# Designing a helical minibinder for Ambispora 7455_t:CDS:1

This site on 7455_t:CDS:1, a protein from Ambispora, posed a problem of mixed chemistry. Lysines, an arginine and a glutamate lay among leucines and aromatic rings, so a binder had to cover nonpolar surface while leaving nearby charges paired or in water. Everything said here about structures and binding outcomes was computed, not measured.

Target sequence, possibly one domain of the protein: MKNENNNPNTTKKPEYIVGPWSEEEDKRLQELFSIYDKQWHLISLALKETRSYKQIRERWVNHLDPKLNKDPLSDEEKAMILRLYDAMGPKWALIAKTLPARGRTPLMIRNFWYSEQRTESTRIQAKMSIEAILNNDPQPTKDLVIRNKRRRTNSMTR

Starting design, a 90-residue minibinder: MSKLIRQLIRAIPDLQESIEEAKEGDPEEGYEILKELRNNLKTIVKMLKDLGEKASEDLEEEVEEVIEEAEESLEDLKEEIKELKKKAFG

A model of the two together, with the target as the first chain:
């Protein structure tokens, strides 16, 4: 849409940049954070409104905050996330807060959970394919990927 | 000076809109965002009060109006943060 507004001084939201943050943008955000802290709208103004407050907050909270724990989730954390999801559903922030390790974000936990669902679907399809082969059932060959291991008695995943 | 004052004036309704958006999302994330927005709003009000003494005549009325609106939002936020905390935790 052409946002040609013939009224002078109307407040219009800028067109924000979409896509990955450059190293220079990250460095600038870190500098501005030291001045403004979590005042994301002031940081957005200082960046000449190239990024919205939501983009800036998301970048900081999920990528730049020194408190982030970016190590891979441990097997214990993975198991706890799955148990907590079973108990309380998709309350990602509450799950993150409940984990013993600090610095895990709701996004990290949600991403793990969705990745786990995709992996479990693949394992189920592979298991069904193996069972169908052993029982001589016809199979749609296009849809099946055979994994080389069966599900363990305990829920260990790779 | 006038450019900065105009930018700060514009930021108030942007913050008010962000406050309403944060109340509509996930309550636990919204609670954290509302606290951040409250602090940002307080800082902008302080900057406007400090700079408003030097504002041009045509901006003085707008600065006063925007400060009044922002202070009402800050007062409302006291209860809104409590309500969202209760919804999020319990």
């Amino acid at each position: 849409m052409k946002n040609e507004n013939n009224n002078p001084n109307t407040t219009k939201k800028p067109e924000y940049i979409v896509g990955p943050w450059s190293e220079e943008e990250d460095k600038r955000l870190q500098e501005l954070f030291s001045i403004y802290d979590k005042q994301w709208h002031l940081i957005s103004l200082a960046l000449k409104e190239t990024r919205s407050y939501k983009q800036i907050r998301e970048r900081w909270v999920n990528h730049l905050d020194p408190k982030l724990n970016k190590d891979p989730l441990s097997d214990e954390e993975k198991a706890m996330i799955l148990r907590l999801y079973d108990a309380m559903g998709p309350k990602w922030a509450l799950i993150a807060k409940t984990l013993p390790a600090r610095g895990r974000t709701p996004l990290m936990i949600r991403n793990f959970w969705y990745s786990e669902q995709r992996t479990e679907s693949t394992r189920i399809q592979a298991k069904m394919s193996i069972e169908a082969i052993l029982n001589n059932d016809p199979q749609p060959t296009k849809d099946l990927v055979i994994r080389n291991k069966r599900r363990r008695t305990n829920s260990m995943t790779r | 000076m006038s450019k900065l004052i105009r930018q700060l004036i514009r930021a108030i309704p942007d913050l008010q809109e962000s406050i309403e958006e944060a109340k509509e999302g996930d309550p636990e994330e919204g609670y954290e965002i509302l606290k951040e927005l409250r602090n940002n709003l307080k800082t902008i009000v302080k900057m406007l009060k400090d700079l408003g003494e030097k504002a041009s005549e045509d901006l003085e009325e707008e600065v006063e109006e925007v400060i009044e609106e922002a202070e009402e939002s800050l007062e409302d936020l006291k209860e809104e943060i409590k309500e969202l905390k209760k919804k999020a935790f319990g």

Each mutant was made from the working design, meaning the best design up to that point, and replaced it only if predicted to be better.

## 1. E28R and E29Q

Judged against the starting design, the E28R/E29Q mutant's predicted hold on the target was far looser. In binder helix 2, Glu28 had touched target Ala93 and Leu94 and hydrogen-bonded to the latter's backbone, while binder Glu29 had formed a salt bridge with target Arg57. The mutant could not be placed reliably. Removing two acids and adding a base probably suited this positively charged region poorly.

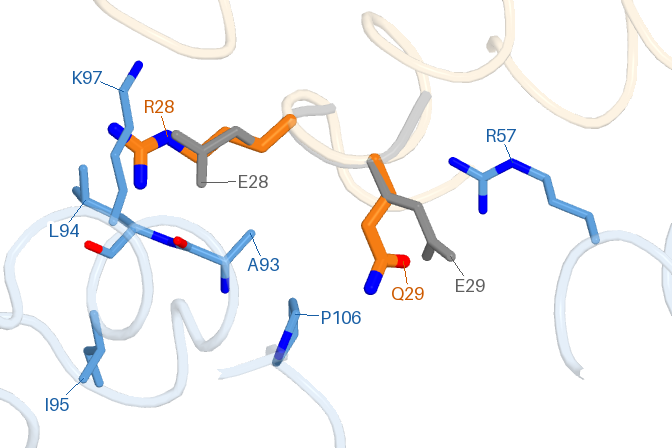
E28R and E29Q are overlaid on the earlier pose near target Arg57, Ala93 and Leu94, with old side chains gray, new ones orange and target residues blue. In every panel, a dashed line is a polar contact in that particular model; the text follows the consensus of the predictions, so the two can differ.

## 2. L15E and I44A

When it came to L15E and I44A, predicted binding got much worse. Binder Leu15 in helix 1 had rested against target His41, and binder Ile44 in helix 2 against target Leu42. No dependable complex emerged, plausibly because one nonpolar contact acquired a charge while the other lost bulk.

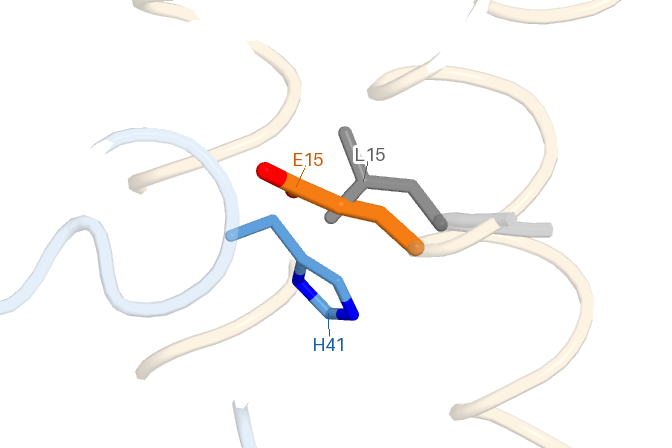
L15E is shown beside target His41.

## 3. R10W and T43Y

The outcome of R10W and T43Y for modelled engagement was a loss. Binder Arg10 had touched target Thr11 and paired with target Glu49, whereas tryptophan met only target Thr10. Binder Tyr43 still lay against target Gln39 and Leu42 but lacked threonine's hydrogen bond to Gln39. Either missing polar interaction could have been responsible.

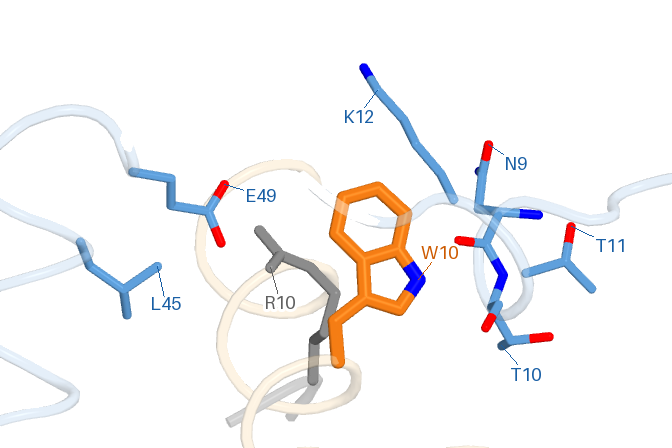
R10W is shown with target Thr10, Thr11 and Glu49.

## 4. E28H and I33V

The computed binding call for E28H and I33V was essentially no change, and neither was kept. Binder His28 retained target Ala93 and exchanged the contacts with target Leu94 for one with Lys97. Binder Val33 touched target Arg57 as isoleucine had. The glutamate at binder position 28 therefore appeared dispensable.

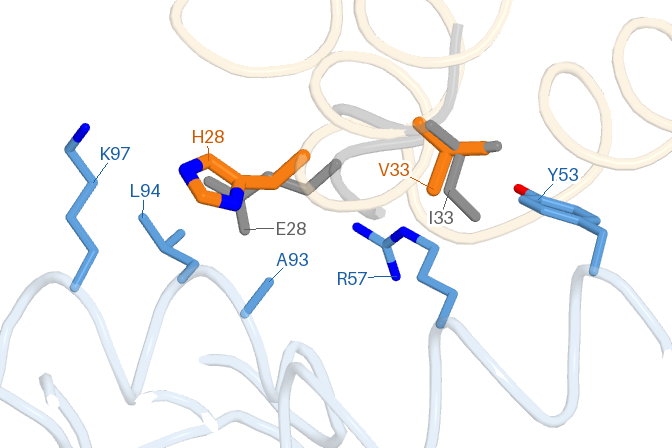
E28H and I33V are shown with target Arg57, Ala93, Leu94 and Lys97.

## 5. E17V and N40W

Against the working design, the E17V/N40W mutant's expected hold was far looser. Binder Glu17 had paired with target Lys13. Binder Asn40 had sat against target Gln39 and His41, hydrogen-bonding to the backbone of target Trp40. The mutant had no convincing placement. An indole may have been too large so near the target backbone, although the salt bridge was removed too.

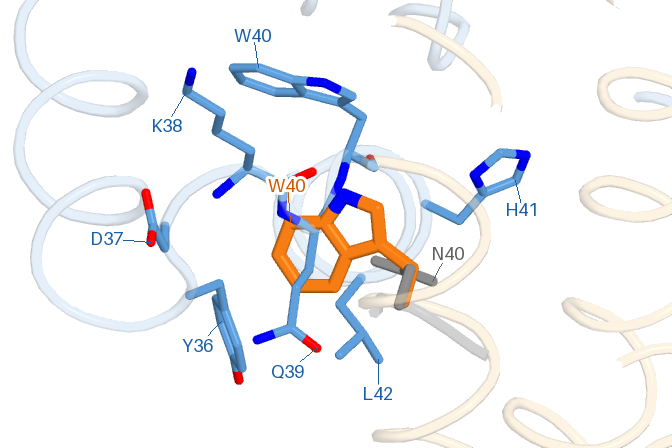
N40W is overlaid on the earlier pose beside target Gln39, Trp40 and His41.

## 6. S18D and D26E

With S18D and D26E, predicted binding got better, and both entered the working design. In helix 1, binder Asp18 kept serine's hydrogen bond to target His41 and its contact with Tyr53, adding packing against His41 and a salt bridge with target Lys13. In the binder's loop, Asp26 had grazed target Ala93, while Glu26 found no consistent partner.

Elsewhere, binder Arg10 lost its contact with target Thr11, and binder Glu28 its backbone hydrogen bond. The new charge pair offered a likely explanation for the gain, but neither substitution was tested alone.

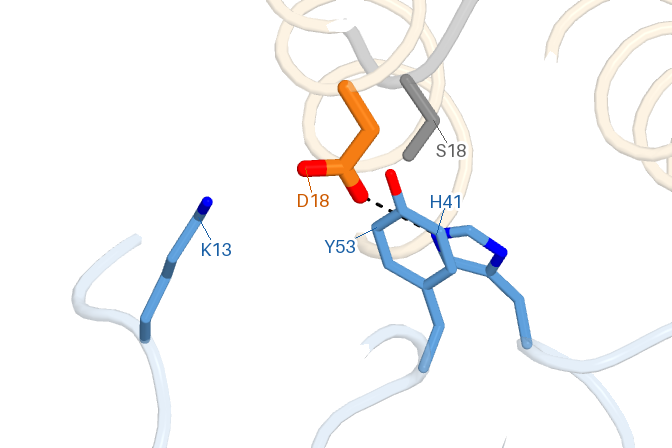
S18D is shown with target Lys13, His41 and Tyr53.

## 7. A11Y and E57P

The outcome of A11Y and E57P for predicted engagement was a loss. Unlike alanine, binder Tyr11 reached target His41 and hydrogen-bonded to target Glu49. Binder position 57 made no lasting contact in either form. Several polar contacts formed elsewhere, but binder Asp18 lost its hydrogen bond to target His41, and binder Glu29 its salt bridge with target Arg57. Proline lacks the backbone hydrogen that helices use for bonding, so it may have disturbed helix 3.

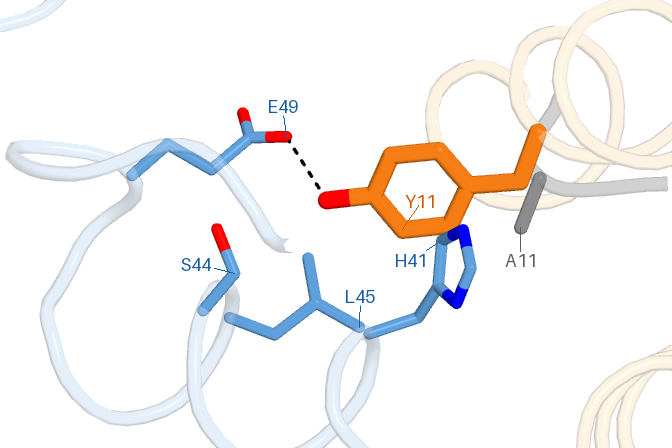
A11Y is shown with target His41, Leu45 and Glu49.

## 8. L15F and N40L

The computed binding call for L15F and N40L was a large loss, with no trustworthy bound arrangement. Binder Leu15 and Asn40 had both touched target His41, and the asparagine had hydrogen-bonded to the backbone of target Trp40 and His41. Leucine could not make those bonds, and the two new side chains may have crowded the histidine.

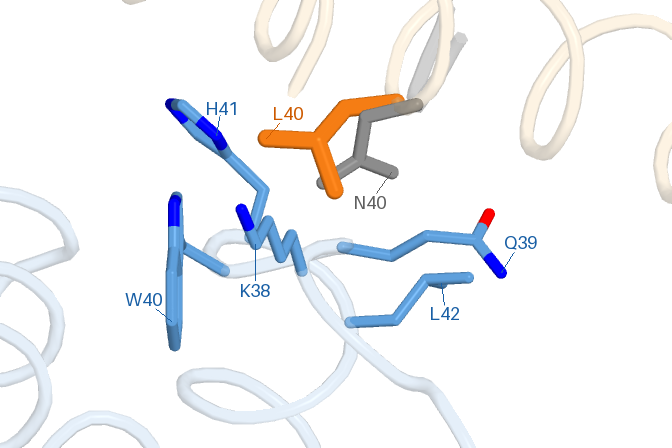
N40L is overlaid on the earlier pose near target Gln39, Trp40 and His41.

## 9. A11Y, E28A and I67V

Judged against the working design, the A11Y/E28A/I67V mutant's predicted hold was firmer, and all three substitutions were carried forward. Binder Tyr11 lay across target His41, Leu45 and Tyr53 and hydrogen-bonded to Glu49. Binder Ala28 touched target Leu94 as well as Ala93, while binder position 67 stayed off the interface.

The binder shifted, its Asp18 trading the hydrogen bond to target His41 for one to Tyr53 and a salt bridge with Lys54. Binder Glu29 and Ile33 lost contacts with target Arg57. Since A11Y also appeared in mutant 7, the accompanying substitutions evidently mattered.

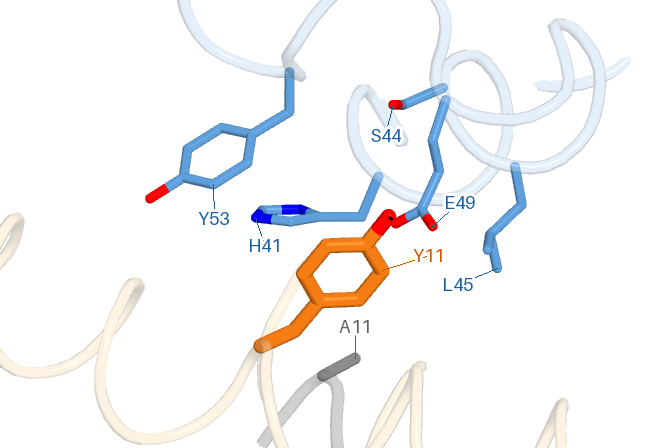
A11Y is shown among target His41, Leu45, Glu49 and Tyr53.

## 10. L8V and D18W

When it came to L8V and D18W, modelled binding got far worse. Binder Leu8 had only brushed target Leu45, whereas binder Asp18 had engaged target Tyr53 and Lys54. The mutant could not be positioned with confidence. Replacing a small, paired acid with a bulky neutral ring seemed the likelier cause.

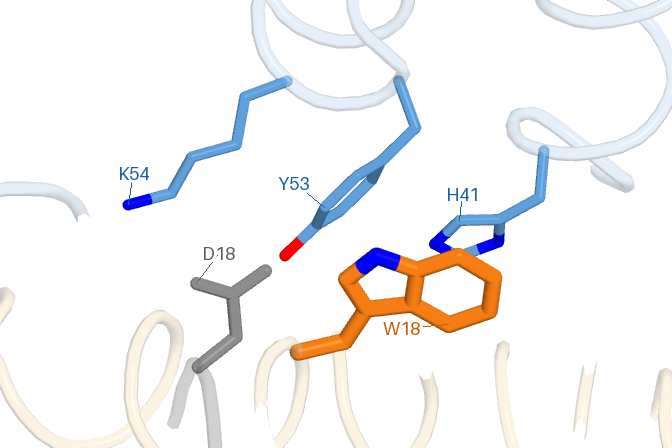
D18W is shown with target His41, Tyr53 and Lys54.

## 11. E32R and N39F

For predicted engagement, E32R and N39F brought a loss. In helix 2, binder Glu32 had formed a salt bridge with target Lys97, but arginine instead put positive charge near target Arg57. Binder Phe39 met target Gln39 more fully than asparagine had, apparently too little to offset the charge reversal.

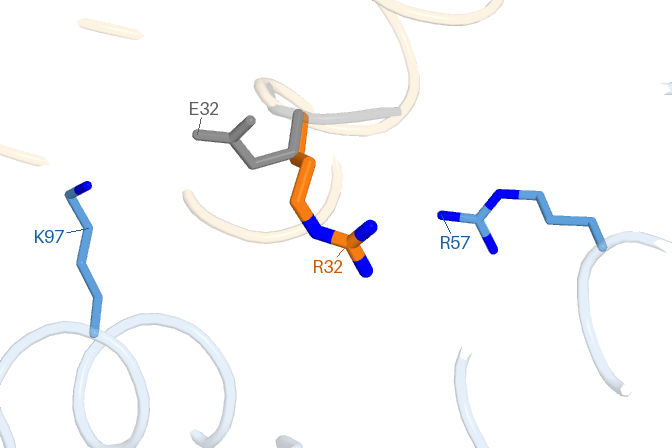
E32R is shown with target Arg57 and Lys97.

## 12. L15I and E62K

The computed binding call for L15I and E62K was a gain, and both were retained. Binder Ile15 preserved leucine's contact with target His41. In helix 3, binder Lys62 reached target Asn9, where glutamate had lacked a regular partner. Binder Arg6 also gained contacts with target Thr10 and Thr11, and binder Arg10 a hydrogen bond to the latter. These additions near the target's amino terminus may have helped, as might isoleucine's shape.

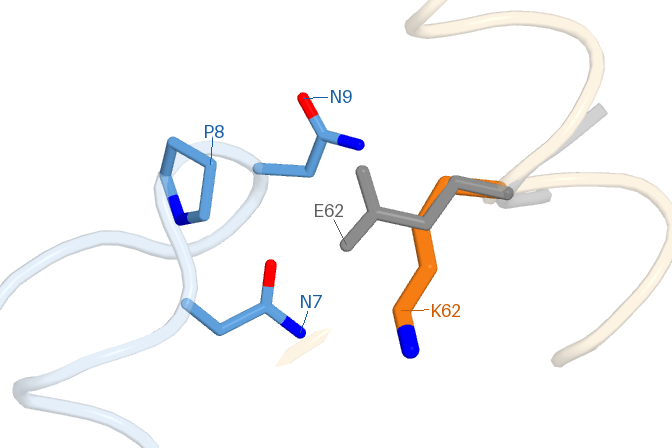
E62K is shown with target Asn7, Pro8 and Asn9.

## 13. L37I and N40A

The outcome of L37I and N40A for modelled engagement was an improvement, making this mutant the working design. Binder Ile37 settled against target His41, which leucine had scarcely reached. Binder Ala40 kept target Gln39 but gave up asparagine's contacts with His41.

That histidine gained hydrogen bonds from binder Asp18 and, through its backbone, binder Tyr11, while binder Arg6 lost its contacts with the target's amino-terminal segment. A smaller residue at binder position 40 may have let its neighbours fit better, though the two effects were not separated.

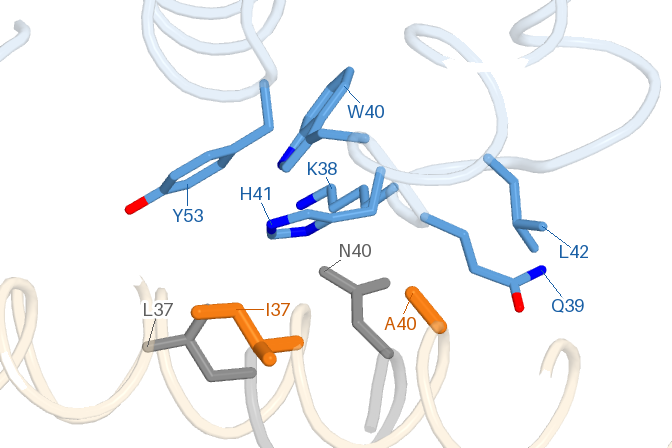
N40A and L37I are shown with target Gln39, Trp40 and His41.

## 14. E17L and E21D

With E17L and E21D, predicted binding stayed about where it was, so the working design stood. Binder position 17 had no persistent contact before or after. Binder Asp21 lost glutamate's packing against target Lys54 but kept the salt bridge, suggesting that charge mattered more than length there.

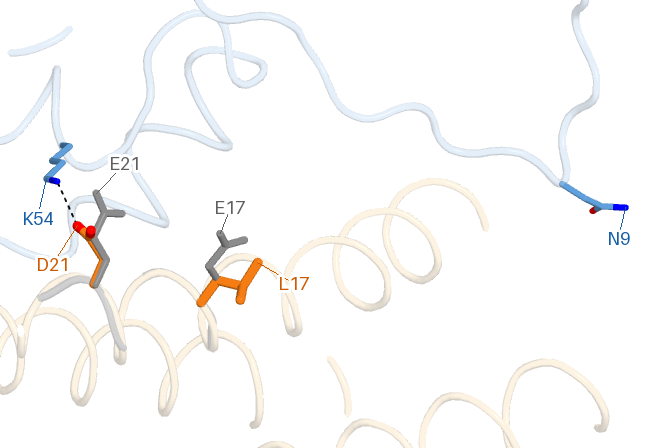
E21D and E17L are shown with target Asn9 and Lys54.

## 15. E26F and E29D

The outcome of E26F and E29D for expected engagement was a loss. By this stage, binder Glu26 lay against target Lys91, Trp92 and Ala93 and hydrogen-bonded to the backbone of Trp92, Ala93 and Leu94. Phenylalanine kept only the Lys91 contact.

Binder Glu29 was again paired with target Arg57, and the shorter aspartate lost that bridge. Binder Ala28 also lost target Ala93, and binder Phe89 lost target Leu94 and Lys97. Either substitution could have loosened this side of the interface.

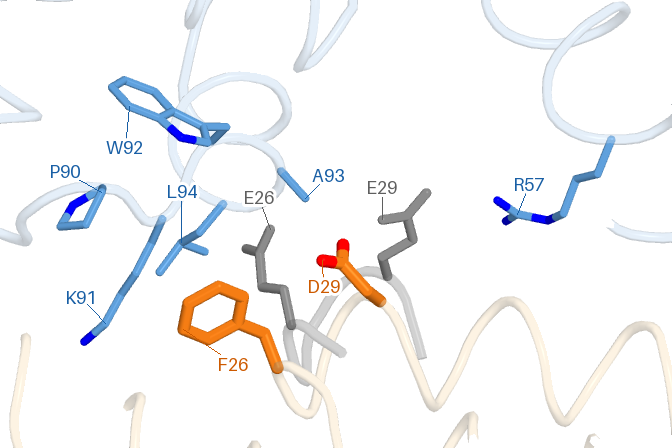
E26F and E29D are shown with target Arg57, Lys91, Trp92, Ala93 and Leu94.

## 16. L8I and D14N

The predicted binding call for L8I and D14N was no clear change, and neither was adopted. Binder position 8 still only skimmed target Leu45. Binder Asn14 touched target Lys13 and removed a negative charge from beside target Glu49. The contacts did not explain why this brought no benefit.

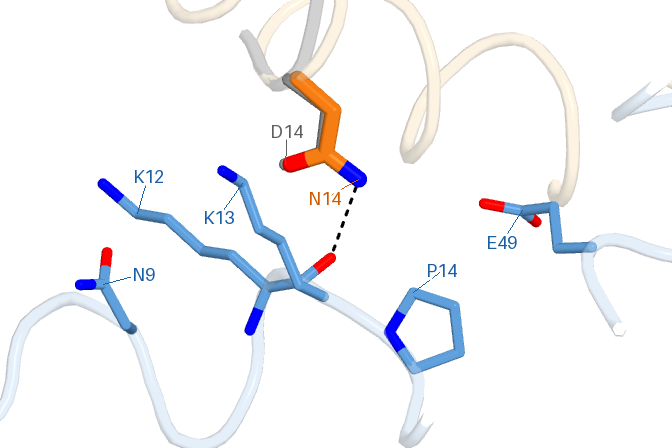
D14N is shown with target Lys13 and Glu49.

## 17. E32N and A40K

Judged against the working design, the E32N/A40K mutant's computed hold was far looser, and no credible complex formed. Binder Glu32 had paired with target Lys97, and binder Ala40 had rested on target Gln39. Losing that acid while adding a long, positive side chain near target Lys38 probably harmed both charge matching and fit.

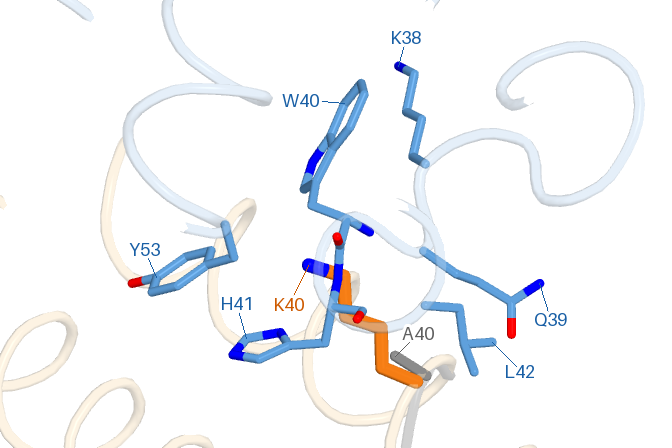
A40K is overlaid on the earlier pose near target Lys38, Gln39 and His41.

## What the predictions favored

The best design was mutant 13, predicted to bind far better than the start. It carried A11Y, L15I, S18D, D26E, E28A, L37I, N40A, E62K and I67V.

Final sequence: MSKLIRQLIRYIPDIQEDIEEAKEGEPAEGYEILKEIRNALKTIVKMLKDLGEKASEDLEEKVEEVVEEAEESLEDLKEEIKELKKKAFG

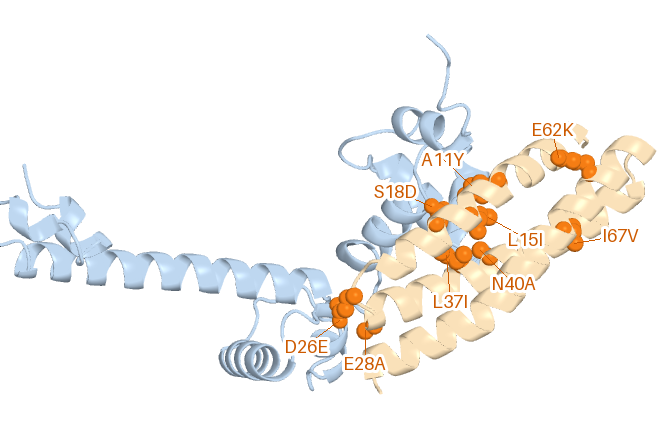
The whole final complex is shown with the target pale blue, the binder pale orange and side chains that differ from the start as orange spheres.

Because substitutions were made in groups, the preferences at single positions remained inferences. The predictions favored surrounding target His41 with binder Tyr11, aliphatic Ile15 and Ile37, and a small hydrogen-bonding Asp18. Nearby, a compact Ala40, a hydroxyl-bearing Thr43 and a nonpolar Ile44 on the binder covered target Gln39 and Leu42.

Around that patch, they favored binder acids at positions 21 for target Lys54, 29 and 36 for Arg57, and 32 for Lys97. Binder Glu26 suited the target backbone from Trp92 to Leu94, with binder Ala28 and Phe89 supplying nonpolar contact alongside.

The predictions argued against tryptophan, leucine or lysine at binder position 40, glutamate or phenylalanine at 15, and aromatic rings at 18 or 26. They also disfavored proline within helix 3 and arginine at binder positions 28 or 32, which faced the target's own positive charges.